Recognition of a DUF3168 protein by a nanobody

The target was a DUF3168 domain-containing protein from Actinomycetes, possibly a single domain of a longer chain. The site comprised one face of a helix near the amino terminus, a neighbouring strand and the surrounding loops.

Target sequence: MSTAAVPLLTAIFARLSGSAALQARGVRVYDEVPETAVTPYVTLGDPSELPSDQHDAQGLDVDLDLHVWSRYRGYKEAAEIVALLHAELDRKPLPVDGFTNVSIAAGGARYMRDPDPELRHGVAPFRVWLTVDSTP

Starting nanobody: EVQLVESGGGLVQAGGSLRLFCAASGFTDSDYAMAWLRQAPGKRREWVALITPRGYAYYADSVKDRFTISRDNAKNTVSLQMNSLKPEDTAIYFCARVRFLELDLWGQGTQVTVSS

Co-folded model of the target and the binder:
């Protein structure tokens, strides 16, 4: 059974880490947050994969949250970074190695307080549909 | 005994080309995604390009269409062809091994200097 987690997260990491807009704001993208990390930054959440029915092809339906972490007083910075995540990913072409017919859509945004009162947390959920590439 | 060694750096005039190489020893590099990063003086290390085990390549916006990452599995090497070089490309370039989005092995770097 094919899984998409590594190829998909690699593609998203590459898109966001290479984004001029995120770089201009000093935003880093992490899977594992280093001890030296400076806010604001984005972390990749744990993907959830399910098979999906497709005509004559194996498909996957993936839910993935991206997390924004900010120490700006208020939610303005987190919301602006979520907007950049939407701009880079929502309904944009996203080549994923080993897959075809890749579609990605933003599922809104949530903002919440952290137990650390100076830390603001934004969540940008995404839904991804992919077809396993059977072409050699 | 596991190592990455970069080579091919040097001084080049703006508009010129340079090819960097990353030689892997102690492991089979085709089992991993491999990446190039760079660090300019006074700046944070930035991601440049990544090549998957299957050979698919991803690029940062700043280098797209000018740089090409490729791999030679027979020689256990990864290379970075850099064309249309600009002074802002001046940096130490590092090769890194990627294991599930973690950069777990780094080379010592090779200096690239682009003069006006």

All structures and binding effects described here were inferred by computation, and none was measured. Residues are numbered sequentially along each chain, without an antibody scheme.

Initially, the binder's CDR2 lay against the target's helix and P95–D97 loop, CDR3 reached target L9, T10, F13 and D31, and the framework added contacts from target F13 to R28. Each trial mutated the parent sequence, meaning the best nanobody up to that point.

1. R54Y, in CDR2, was predicted to bind much more weakly than the parent sequence. Arginine had formed a salt bridge with target D97, whereas tyrosine lay against that residue and made a backbone hydrogen bond. The lost charge may have contributed, as may a poor fit of the rigid ring beside the loop.

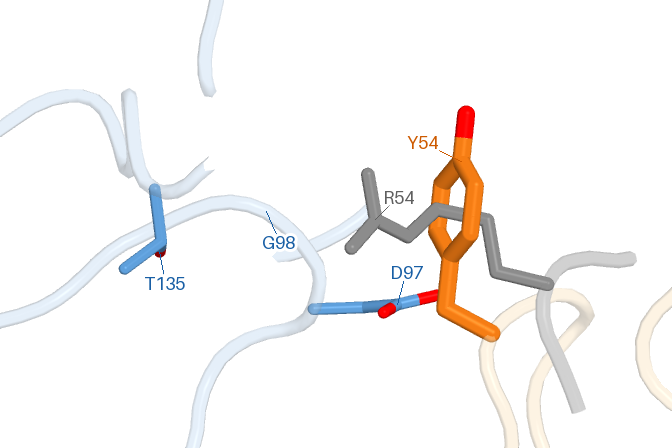
R54Y near target D97, G98 and T135, with the old side chain gray, the new one orange and target residues blue. Dashes in these pictures mark polar contacts in a single prediction; the text counts only contacts that most of the models share.

2. With D29F, in CDR1, predicted binding was essentially unchanged, and the mutation was not kept. Neither side chain made lasting contact with the target, which probably explained the indifference.

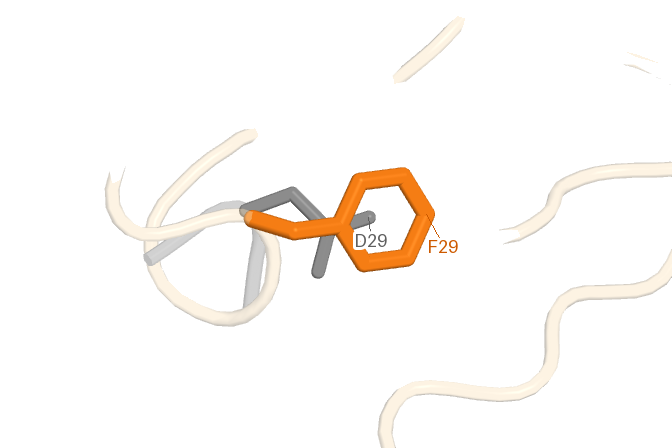
D29F, with no target residue near enough to be drawn.

3. The CDR2 mutant T52S was predicted to bind more weakly. Threonine had both touched and hydrogen-bonded to target D97; serine kept only the touch. Threonine's methyl group may have held the hydroxyl in position to bond.

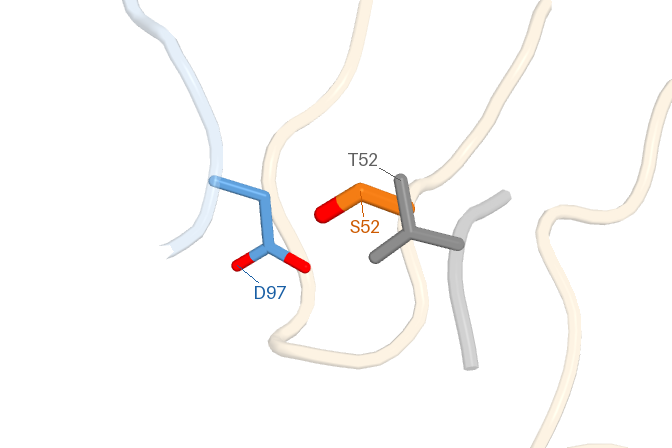
T52S beside target D97.

4. T52Y gave a nanobody predicted to bind far more weakly. It could not be placed reliably on the target, so its contacts were unknown. Plausibly, the ring was too large for threonine's place beside target D97.

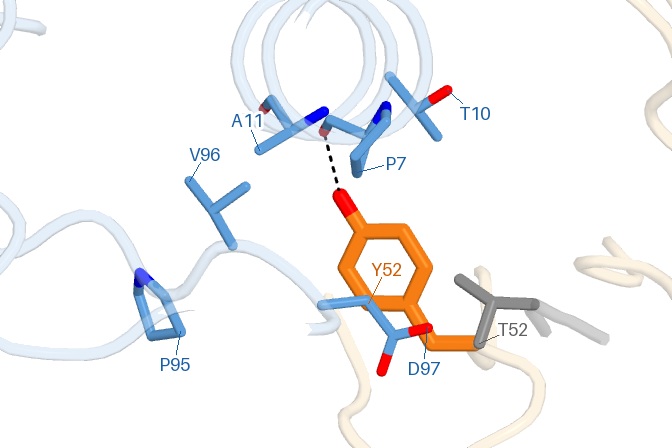
T52Y among target T10, A11, P95 and D97.

5. After Y58E, in CDR2, the nanobody was predicted to bind much more weakly. Tyrosine had bridged helix and loop, resting on target A11 and A14 and hydrogen-bonding to the backbone of P95 and D97. Glutamate kept A14 and paired with target R15, while binder R54 moved its salt bridge from target D97 to D133. The new ion pairs apparently could not replace the aromatic bridge.

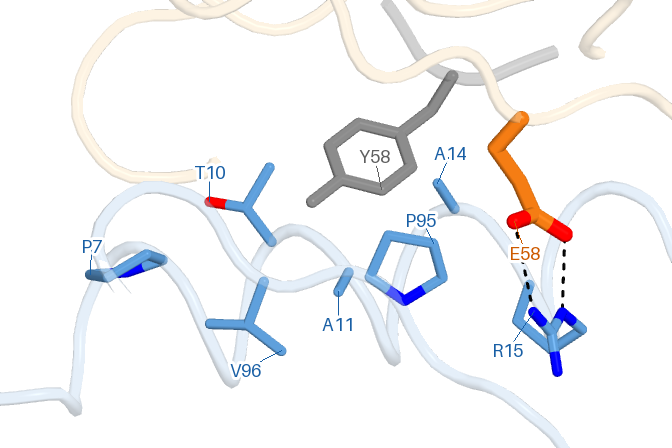
Y58E near target A11, A14, R15 and P95.

6. L101D, in CDR3, was predicted to bind far more weakly. Leucine had covered target L9, T10, F13 and D31. Aspartate lost the first two and, despite a hydrogen bond to the D31 backbone, brought two negative charges together. Repulsion and lost nonpolar contact were the likely costs.

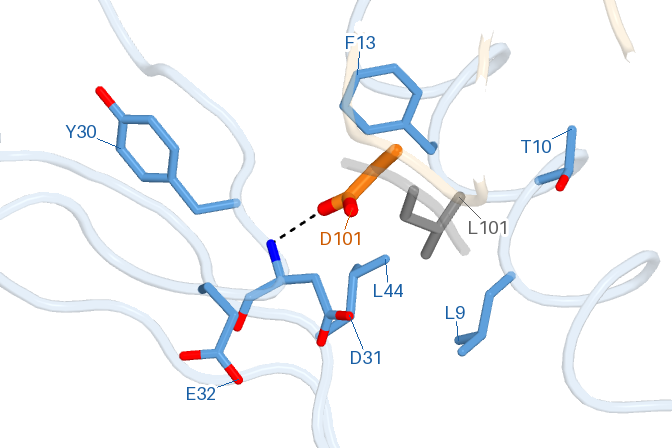
L101D among target L9, T10, F13 and D31.

7. At the same position, L101W was predicted to bind more weakly. Tryptophan reached target V6 and hydrogen-bonded to T10, but gave up F13. A compact aliphatic group seemed to suit this patch better than a broad ring.

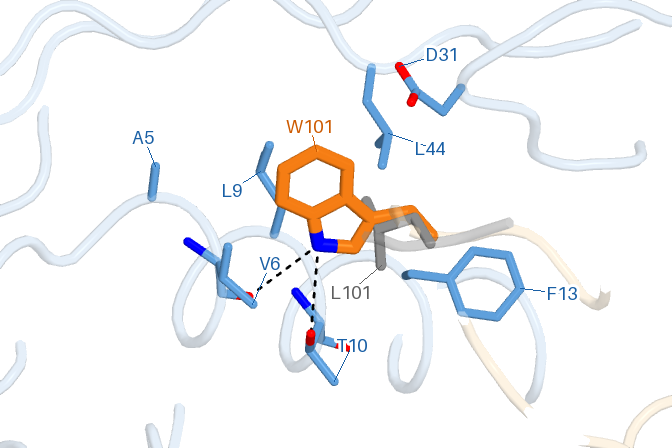
L101W near target V6, T10, F13 and D31.

8. Together, L50Q, T52I, F100Y and L101A gave a variant predicted to bind more weakly. Isoleucine could not hydrogen-bond to target D97, and alanine retained only F13 of leucine's partners. Glutamine touched target A14 instead of T10, while tyrosine settled on target V6, L9 and D31. No single mutation could be blamed.

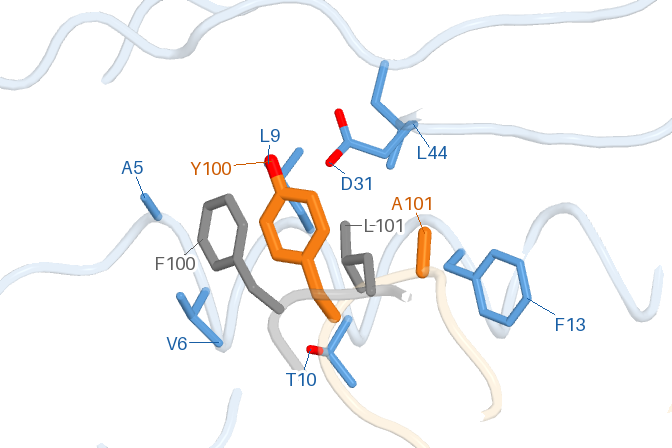
L101A and F100Y near target V6, L9, F13 and D31.

9. Y56N, in CDR2, was predicted to bind more tightly and entered the parent sequence. Tyrosine had leaned on target P95 and D97; asparagine kept P95 and hydrogen-bonded to D97. Meanwhile, binder R54 exchanged its salt bridge with D97 for a backbone hydrogen bond and touched target G98. A small amide may have complemented the acidic loop better than the ring had.

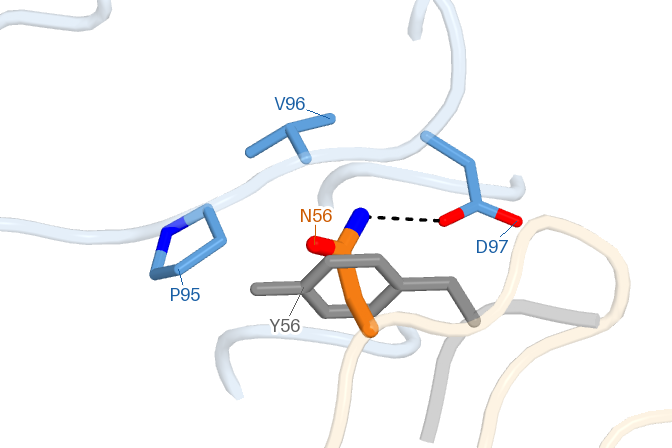
Y56N beside target P95, V96 and D97.

10. The combination A33N, L50E, P53Y and L101K was predicted to bind much more weakly. No dependable model of the complex emerged. Charges had replaced leucines that lay on target L9, T10 and A14, a plausible penalty, but one inseparable from the other two mutations.

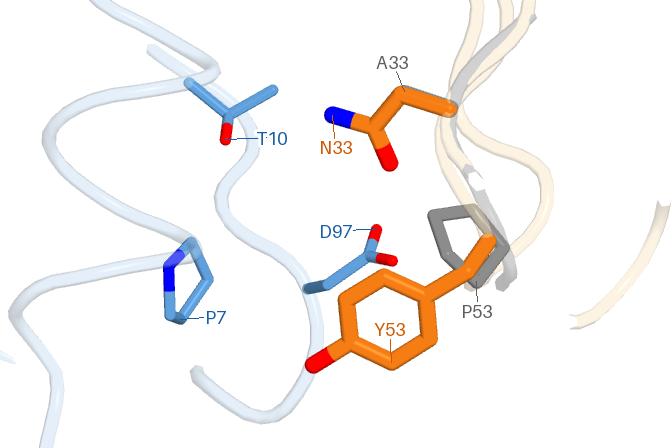
P53Y and A33N, overlaid on the parent's pose, near target P7, T10 and D97.

11. With V98L, in CDR3, the nanobody was predicted to bind more tightly, and the mutation was carried forward. Valine had made no persistent contact, whereas leucine reached target F13. Its extra length probably buried more of that aromatic ring.

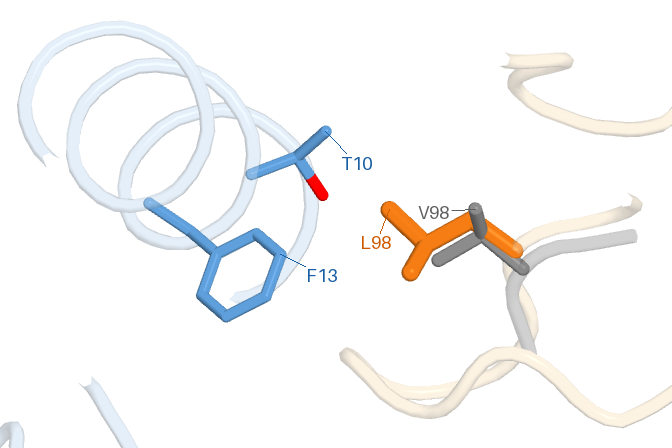
V98L near target T10 and F13.

12. R54G was predicted to bind about as tightly as the parent sequence, which was retained. Glycine gave up arginine's packing against target D97 and G98 but preserved the backbone hydrogen bond to D97. With the salt bridge already gone, the side chain appeared dispensable.

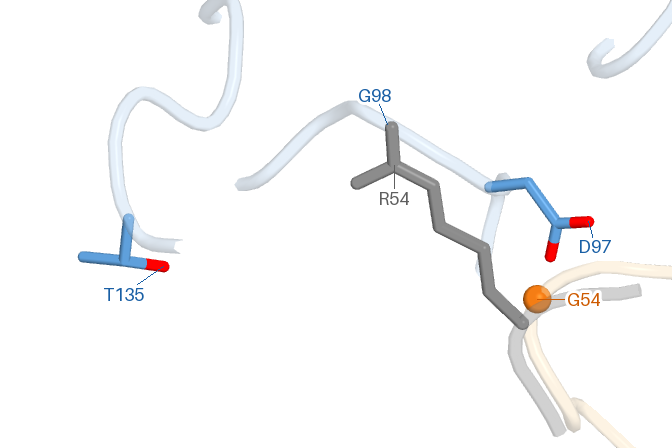
R54G near target D97, G98 and T135.

13. A variant carrying R54A, Y58L, Y59T and L101T was predicted to bind far more weakly. Binder L58 held target A14 but lost A11 and the hydrogen bond to P95, and binder T101 lost target L9 and T10. New contacts from binder F100 apparently did not compensate, although individual effects remained unresolved.

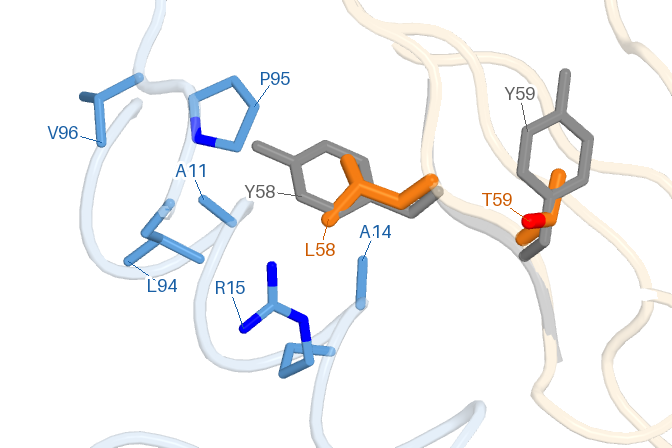
Y58L and Y59T near target A11, A14 and P95.

14. T52M, R54S, Y59E and F100Y, introduced together, were predicted to make the nanobody bind more weakly. Methionine reached target T10 but forfeited the hydrogen bond to D97, while serine added one to D97. The other two positions remained marginal to the interface. The result was consistent with a preference for threonine at binder position 52, without isolating it.

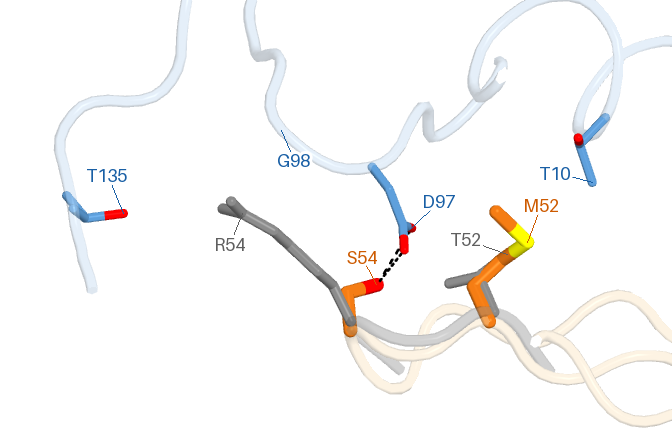
R54S and T52M near target T10, D97 and G98.

15. T52H was predicted to bind much more weakly. Histidine touched target P7, T10 and D97 but lacked threonine's hydrogen bond, and binder L98 lost contact with target F13. The ring may have wedged the surfaces apart even as it gained neighbours.

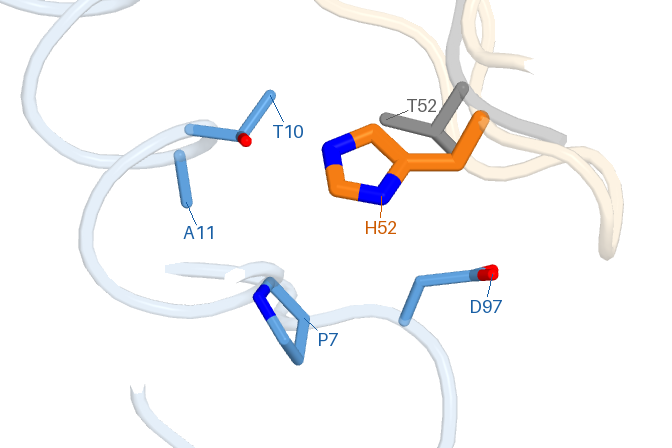
T52H among target P7, T10, A11 and D97.

16. With R54G, Y58R, L98V and F100D, the nanobody was predicted to bind far more weakly. Its position on the target was uncertain. Since R54G alone had been neutral, suspicion fell on the others, which removed the bridging tyrosine, reversed an earlier gain and introduced an acid near target D31.

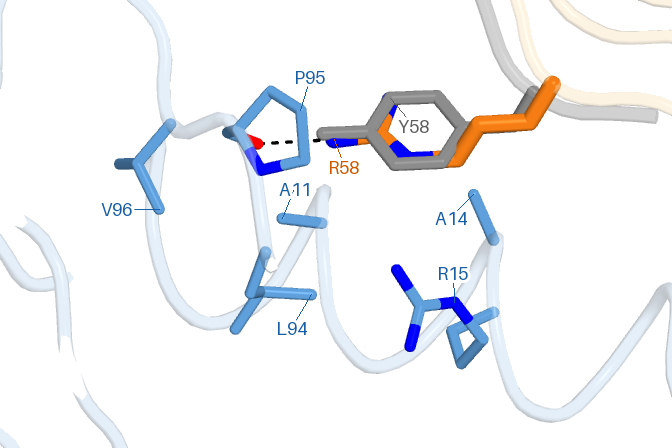
Y58R near target A11, A14, R15 and P95.

17. The variant combining R54G, A57T, L101I and L103I was predicted to bind more tightly and became the parent sequence. Binder I101 kept target F13 and D31 and traded L9 and T10 for L44, a suitably nonpolar partner. Framework R44 gained contacts with target G26 and R28, and framework D61 with target S19, although binder L98 drew back from F13. Binder T57 and I103 made no lasting contacts. A small resettling of the interface may have helped, but no one mutation could be credited.

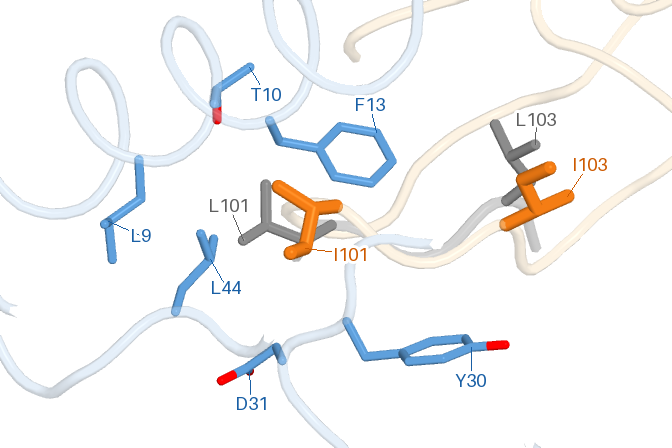
L101I and L103I, with target L9, T10, F13, D31 and L44.

18. L50I, G54T, Y58D and L98Y together gave a nanobody predicted to bind much more weakly. No trustworthy arrangement was found, so contacts could not explain the result. Replacing binder Y58 with an acid did, however, recall trial 5.

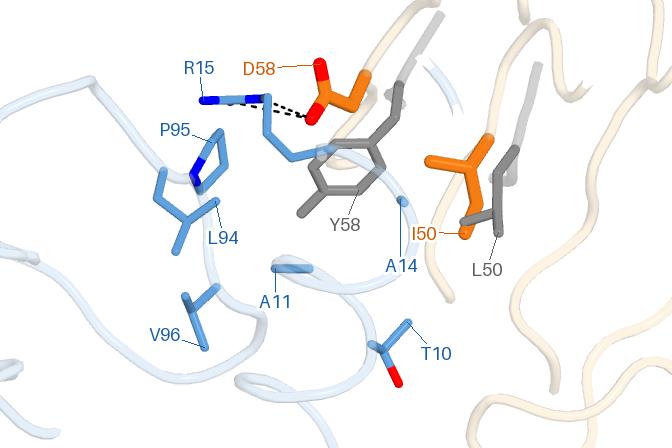
Y58D and L50I near target A11, A14, R15 and P95.

The best design came from trial 17 and carried R54G, Y56N, A57T, V98L, L101I and L103I. Its interface was modelled with confidence, and it was predicted to bind much more tightly than the starting nanobody.

Final sequence: EVQLVESGGGLVQAGGSLRLFCAASGFTDSDYAMAWLRQAPGKRREWVALITPGGNTYYADSVKDRFTISRDNAKNTVSLQMNSLKPEDTAIYFCARLRFIEIDLWGQGTQVTVSS

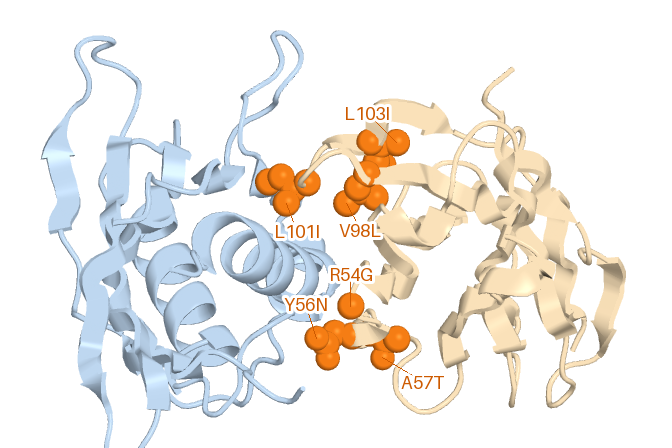
The final complex, with the target pale blue, the binder pale orange and side chains that differ from the start as orange spheres.

At the target's D97 loop, the predictions favored small hydrogen-bonding side chains, namely binder T52 and N56, with the backbone alone sufficing at position 54. They favored tyrosine at binder position 58, spanning helix and loop; every variant lacking it fared much worse. Around target F13 they favored medium aliphatic residues: leucine at binder position 98, and leucine or isoleucine at 101. Binder F100, on target V6 and L9, binder L50, on A14, and framework residues 44–47 and 61 completed the modelled interface. The changes to avoid were rings at binder positions 52, 54 and 101, loss of the threonine hydrogen bond to target D97, and charged side chains at binder positions 58 and 101.